# Engineering a minibinder against a lipoyl-binding domain-containing protein

The target is a lipoyl-binding domain-containing protein.

Target sequence: MEIRLKIPKTSISSESCKLIEWYVNVGEKVCLDQPLYLIESEKAAIEVPSPVKGIILSLATIDQYYDVGTEIAVIKTEK

Starting binder: NQLRKKLEVIIIRDKNDDLELKIFDEDGRLIEIIYLKKGSQSEDLYNRILEAAEKMGADEIDFLYVDEDDDQ

All structures and binding changes here are predicted by a computational model, not measured.

## The binder's helix and fourth strand

In round 1, the predicted affinity of p.Tyr46Ala/p.Glu60Asp/p.Leu64Glu comes out far behind that of the starting binder, which remains the working design. The binder's helical Tyr46 lies against target Leu32, Val52 and Lys53, while Glu60 forms a salt bridge with target Arg4. Removing the ring and shortening the acid may undermine both, but the variant cannot be placed reliably.

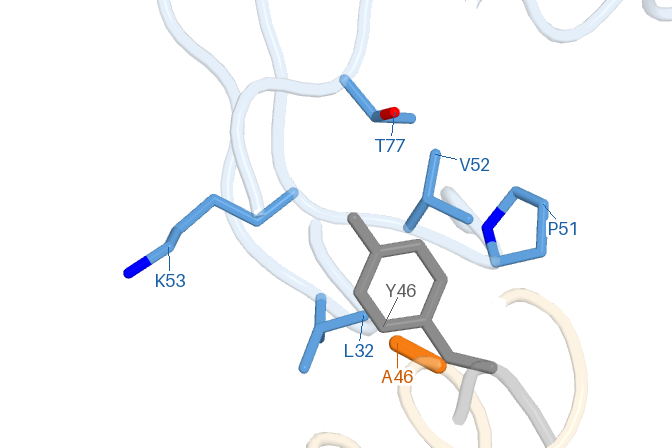
The p.Tyr46Ala site, with the old side chain gray, the new one orange, and target residues including Leu32, Val52 and Lys53 blue. These views use one predicted model apiece and draw its polar contacts as dashes; the description keeps to bonds found in a majority of the models.

Calculations for round 2 indicate that p.Ser42Val/p.Val66His/p.Glu68Tyr/p.Asp70Ser strongly disfavors complex formation. No dependable arrangement emerges. Valine lacks the hydroxyl of Ser42, which hydrogen-bonds to target Asp33, and the contacts of Val66 and Asp70 with target Lys9 and Ser11 may also suffer.

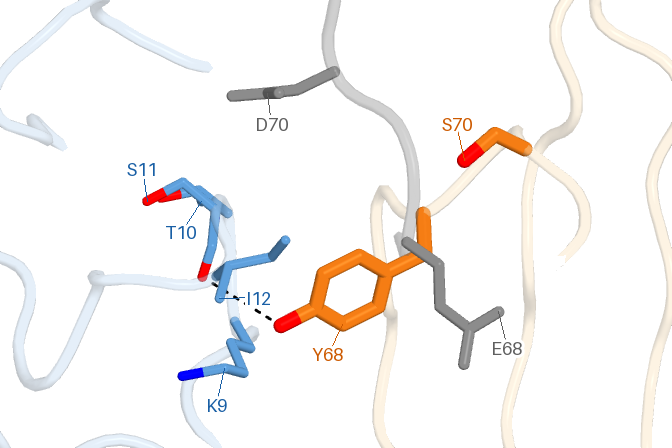
The substitutions p.Glu68Tyr/p.Asp70Ser with target Lys9 through Ile12.

The takeaway from round 3, p.Leu50Phe/p.Ala58Leu/p.Ile61Leu, is that predicted binding deteriorates sharply. All three original residues sit near target Met1, although only Ile61 presses against it. Two larger side chains may crowd this corner, but the new geometry is uncertain.

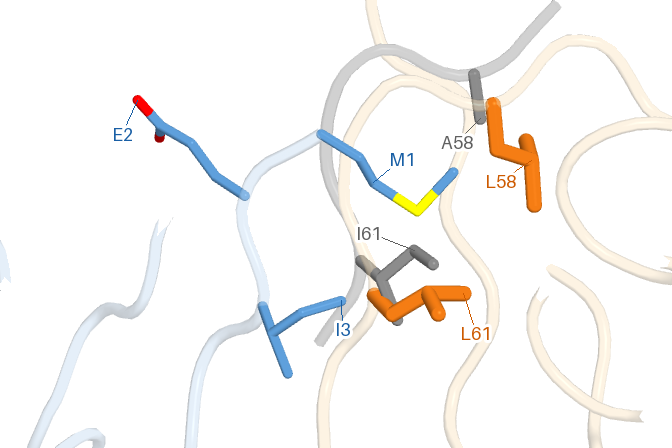
The substitutions p.Ala58Leu/p.Ile61Leu with target Met1, Glu2 and Ile3.

The round 4 variant, p.Tyr46Trp/p.Asp59Trp/p.Tyr65Gly, is predicted to be a much weaker binder than the working design. Its placement is unresolved. Glycine removes the ring resting on target Pro8 and could loosen the fourth strand where it bonds to target Lys9, while Trp46 may be too bulky.

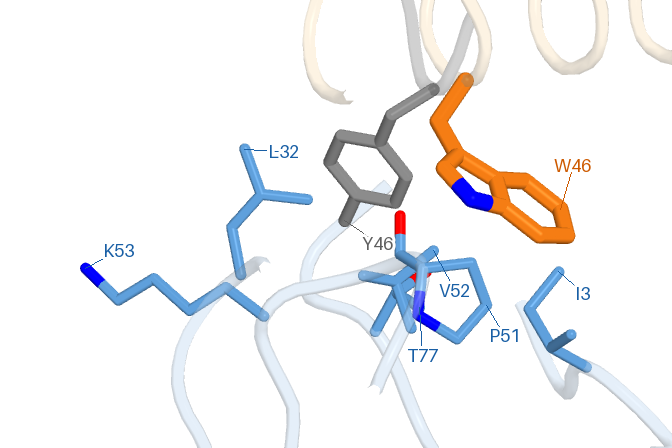
The p.Tyr46Trp site with target Leu32, Val52 and Lys53.

In round 5, p.Leu50Tyr/p.Phe63Asn/p.Asp70Glu is predicted to weaken binding greatly. The binder's Phe63 covers target Leu5 and Pro51, a nonpolar patch that probably suits a polar amide poorly. Without a trustworthy complex, the other two substitutions remain suspects too.

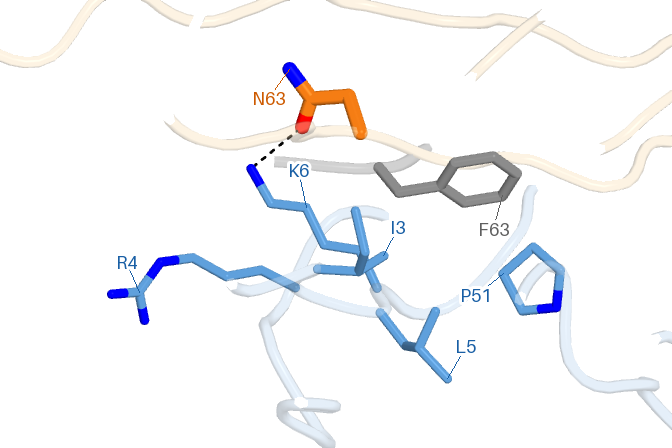
The p.Phe63Asn site with target Ile3, Leu5 and Pro51.

Round 6 introduces p.Asp17Gly/p.Asp59Tyr/p.Asp62Ser/p.Phe63Leu; the binder is now expected to bind more readily, and becomes the working design. Leu63 retains the contacts with target Leu5 and Pro51 and the backbone hydrogen bonds to target Arg4 and Lys6. It also reaches target Ile3, and Glu60 settles against target Arg4.

Ser62 gives up a salt bridge to target Lys6, Tyr59 preserves a backbone bond to target Glu2, and position 17 makes no lasting contact. Better packing may outweigh the lost charge pair, though no substitution is tested alone.

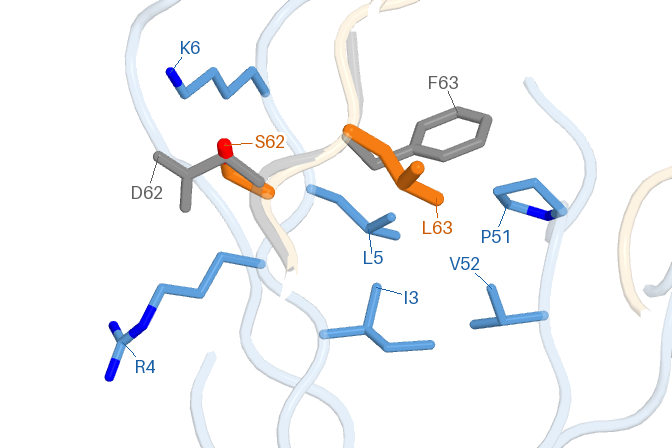
The substitutions p.Asp62Ser/p.Phe63Leu with target Ile3, Leu5, Lys6 and Pro51.

## The paired strands and their flanks

In round 7, the computed affinity of p.Glu43Phe/p.Ile61Glu/p.Val66Glu falls far behind that of the new working design. No convincing complex is found. The binder's Ile61 pairs its backbone with target Glu2 and Arg4 and leans on target Met1, so glutamate there plausibly forces a charge into nonpolar surroundings.

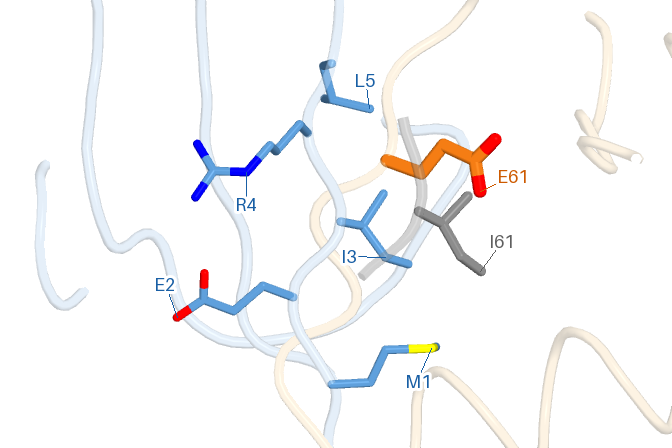
The p.Ile61Glu substitution laid onto the earlier design's pose, with target Met1 through Leu5.

Calculations for round 8 indicate that p.Glu60Gln/p.Ser62Glu/p.Leu64Val heavily disfavors association. Gln60 trades the salt bridge to target Arg4 for a hydrogen bond, Glu62 gains a bridge to target Lys6, and Val64 still touches that lysine. Meanwhile Tyr65 loses contact with target Pro8. The new charge pair apparently cannot repay these losses.

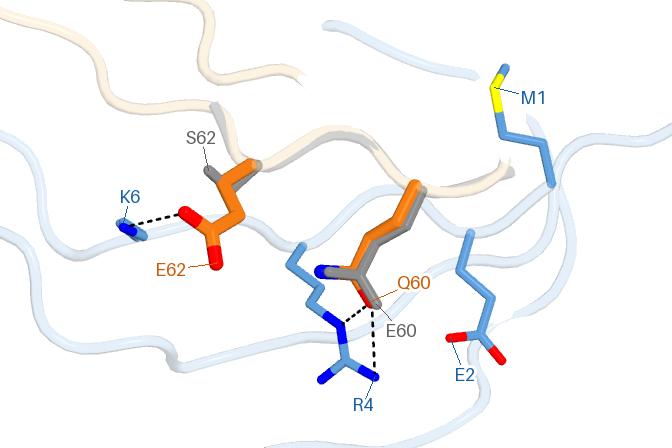
The substitutions p.Glu60Gln/p.Ser62Glu with target Glu2, Arg4 and Lys6.

For round 9, p.Glu43Gln/p.Tyr46Phe/p.Glu68Leu, the upshot is that predicted binding holds about steady, and the working design stays. Phe46 keeps the ring's contacts but loses a hydrogen bond to the backbone of target Lys53, suggesting that the hydroxyl is dispensable. Gln43 still meets target Leu32, and Leu68 only grazes target Ile12, as the glutamate does.

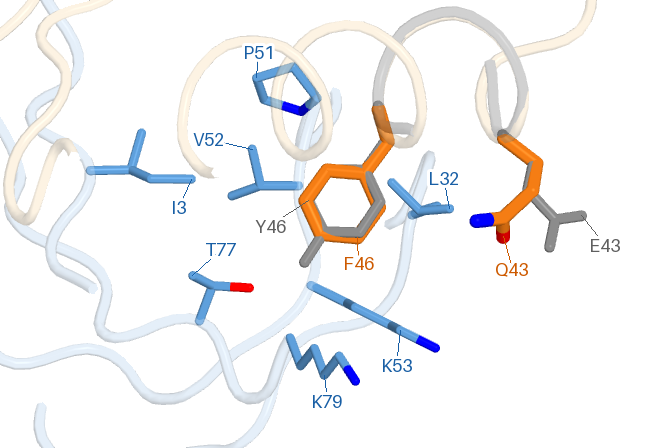
The substitutions p.Glu43Gln/p.Tyr46Phe with target Leu32, Val52 and Lys53.

The round 10 variant, p.Glu60Arg/p.Leu63Ala/p.Tyr65Phe/p.Asp67Glu, is modelled as a far weaker binder than the working design. Its contacts cannot be assigned, but chemistry suggests two causes. Arg60 would face target Arg4 with a like charge, and Ala63 would leave target Ile3, Leu5 and Pro51 poorly covered.

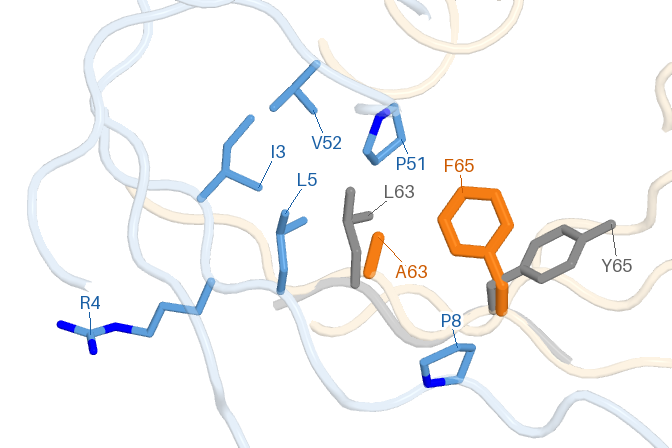
The substitutions p.Leu63Ala/p.Tyr65Phe laid onto the earlier design's pose, with target Ile3, Leu5, Pro8 and Pro51.

In round 11, p.Leu50Met/p.Ile61Met/p.Glu68Ser is predicted to leave binding essentially unchanged, and is not carried forward. Leu50 merely brushes target Met1, whereas flexible Met50 nestles against target Met1 and Thr77. Met61 and Ser68 preserve the earlier contacts, and Tyr46 loses its hydrogen bond. The added packing brings no evident net gain.

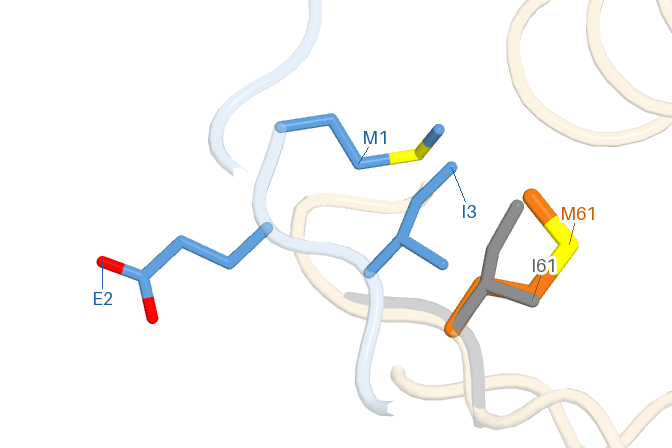
The p.Ile61Met site with target Met1, Glu2 and Ile3.

Round 12 introduces p.Ser42Asp/p.Glu43Asp/p.Ile61Pro/p.Leu63Thr; the binder is now predicted to bind far less readily. It finds no well-defined position. Pro61 lacks the amide hydrogen needed for full strand pairing, Asp42 may repel target Asp33, and Thr63 offers less nonpolar surface. Any of these could contribute.

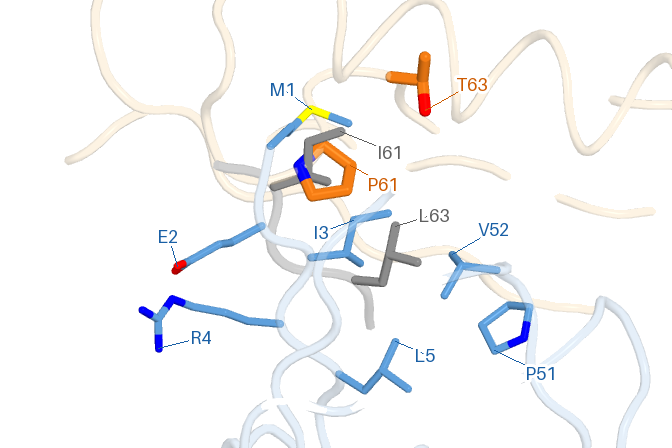
The substitutions p.Ile61Pro/p.Leu63Thr laid onto the earlier design's pose, with target Met1 through Leu5 and Pro51.

In round 13, the predicted affinity of p.Tyr46Phe/p.Tyr59Asp/p.Tyr65Gln comes out roughly even with that of the working design, which is retained. Phe46 again keeps its packing, and Asp59 and Gln65 hold their backbone bonds to target Glu2 and Lys9. Gln65 touches target Pro51 instead of Pro8, while Ser62 gains a hydrogen bond to target Lys6. Neither strand-pairing position seems to require tyrosine.

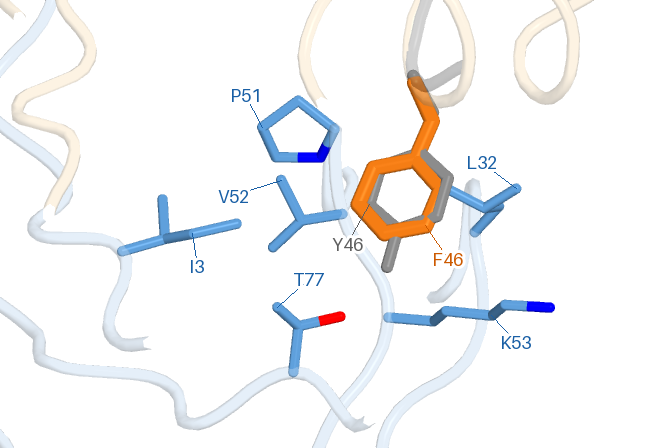
The p.Tyr46Phe site with target Leu32, Val52 and Lys53.

## The target's amino terminus and the binder's tail

Calculations for round 14 indicate that p.Glu8Asp/p.Leu50Arg/p.Ala53Leu/p.Asp70Glu strongly disfavors the complex. Binder positions 50 and 53 both face target Met1, where added charge and bulk may fit badly. The bound structure is too uncertain to confirm this or to exclude the two acid swaps.

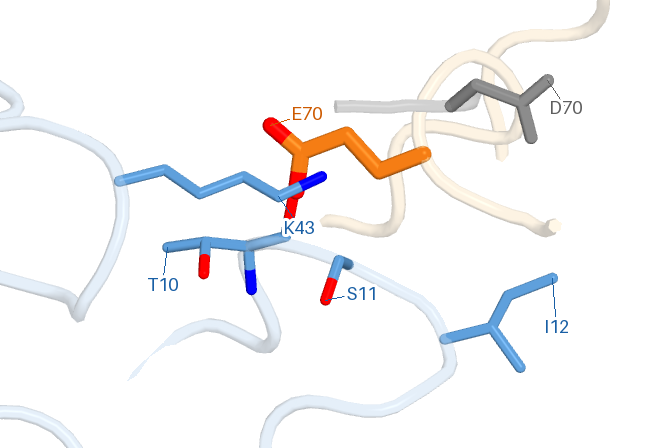
The p.Asp70Glu site with target Thr10, Ser11, Ile12 and Lys43.

The takeaway from round 15, p.Leu50Met/p.Met56Ala/p.Ile61Val, is that predicted binding improves, making this the working design. Met50 and Val61 both contact target Met1 and newly reach target Ile3. Strand pairing persists, although Tyr46 loses its hydrogen bond.

Since Met50 brings no net gain alongside Met61 in round 11, the smaller, strand-favoring valine may give it room to fit. Position 56 has no lasting target contact before or after, but could act indirectly.

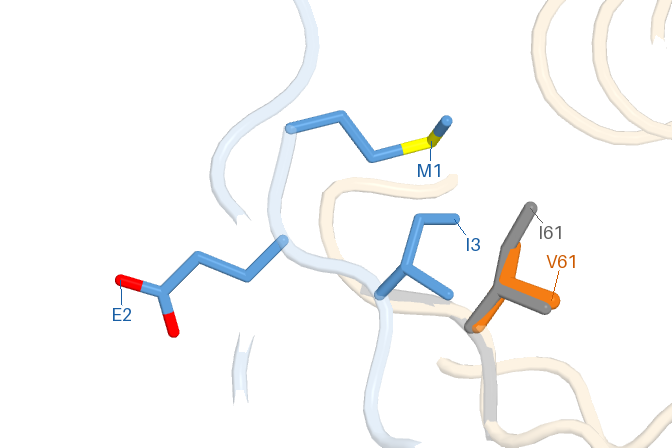
The p.Ile61Val site with target Met1, Glu2 and Ile3.

The round 16 variant, p.Ser42Gly/p.Glu54Lys/p.Asp67Ala/p.Asp70Thr, is predicted to be a weaker binder than the working design. Gly42 loses the hydrogen bond to target Asp33, and Lys54 loses a salt bridge to target Lys79. Ala67 keeps its backbone bond to target Lys9 but no longer rests on target Thr10, while position 70 stays marginal. These peripheral losses probably add up.

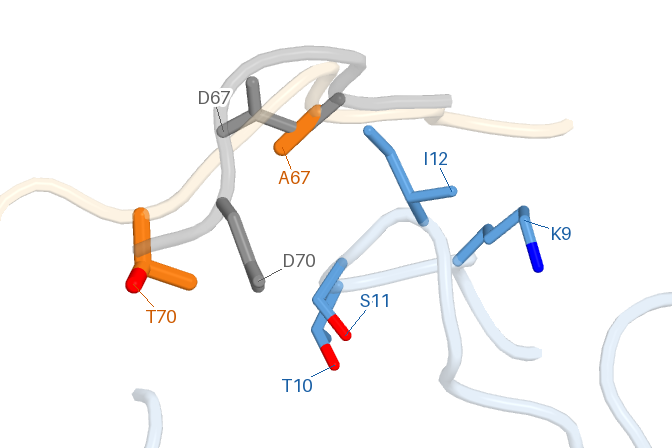
The substitutions p.Asp67Ala/p.Asp70Thr with target Lys9 through Ile12.

## The whole interface

The best design, predicted to bind better than the start, comes from round 15 and carries p.Asp17Gly/p.Leu50Met/p.Met56Ala/p.Asp59Tyr/p.Ile61Val/p.Asp62Ser/p.Phe63Leu. Its interface is modelled with confidence.

Final binder: NQLRKKLEVIIIRDKNGDLELKIFDEDGRLIEIIYLKKGSQSEDLYNRIMEAAEKAGAYEVSLLYVDEDDDQ

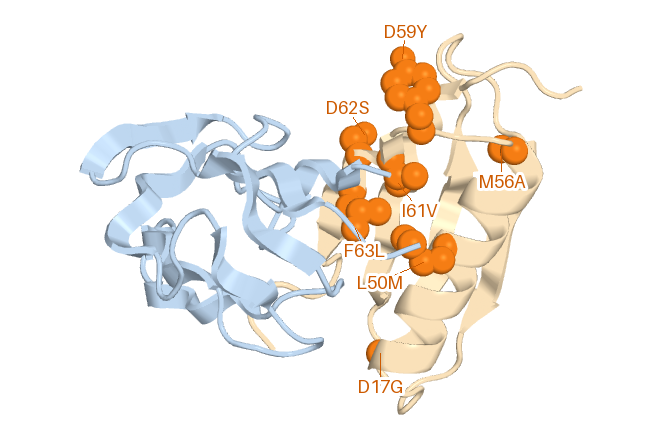
The final complex, with the target pale blue, the binder pale orange, and side chains that differ from the start as orange spheres.

The predictions favor a binder whose backbone at positions 59, 61, 63, 65 and 67 pairs with target Glu2, Arg4, Lys6 and Lys9. Moderately sized nonpolar side chains, here Met50, Val61 and Leu63, cover target Met1, Ile3, Leu5 and Pro51, with a small Ala53 alongside. Tyrosine or phenylalanine at binder position 46 suits target Leu32, Val52 and Lys53.

Around this core, the favored design sets Glu60, Glu8 and Glu54 against target Arg4, Lys6 and Lys79, respectively, and Ser42 against target Asp33. The predictions discourage proline or glycine in the pairing strand, charge or extra bulk near target Met1, small or polar residues at binder position 63, and loss of the salt bridges from Glu54 and Glu60. Because every round combines substitutions, each of these preferences is an inference.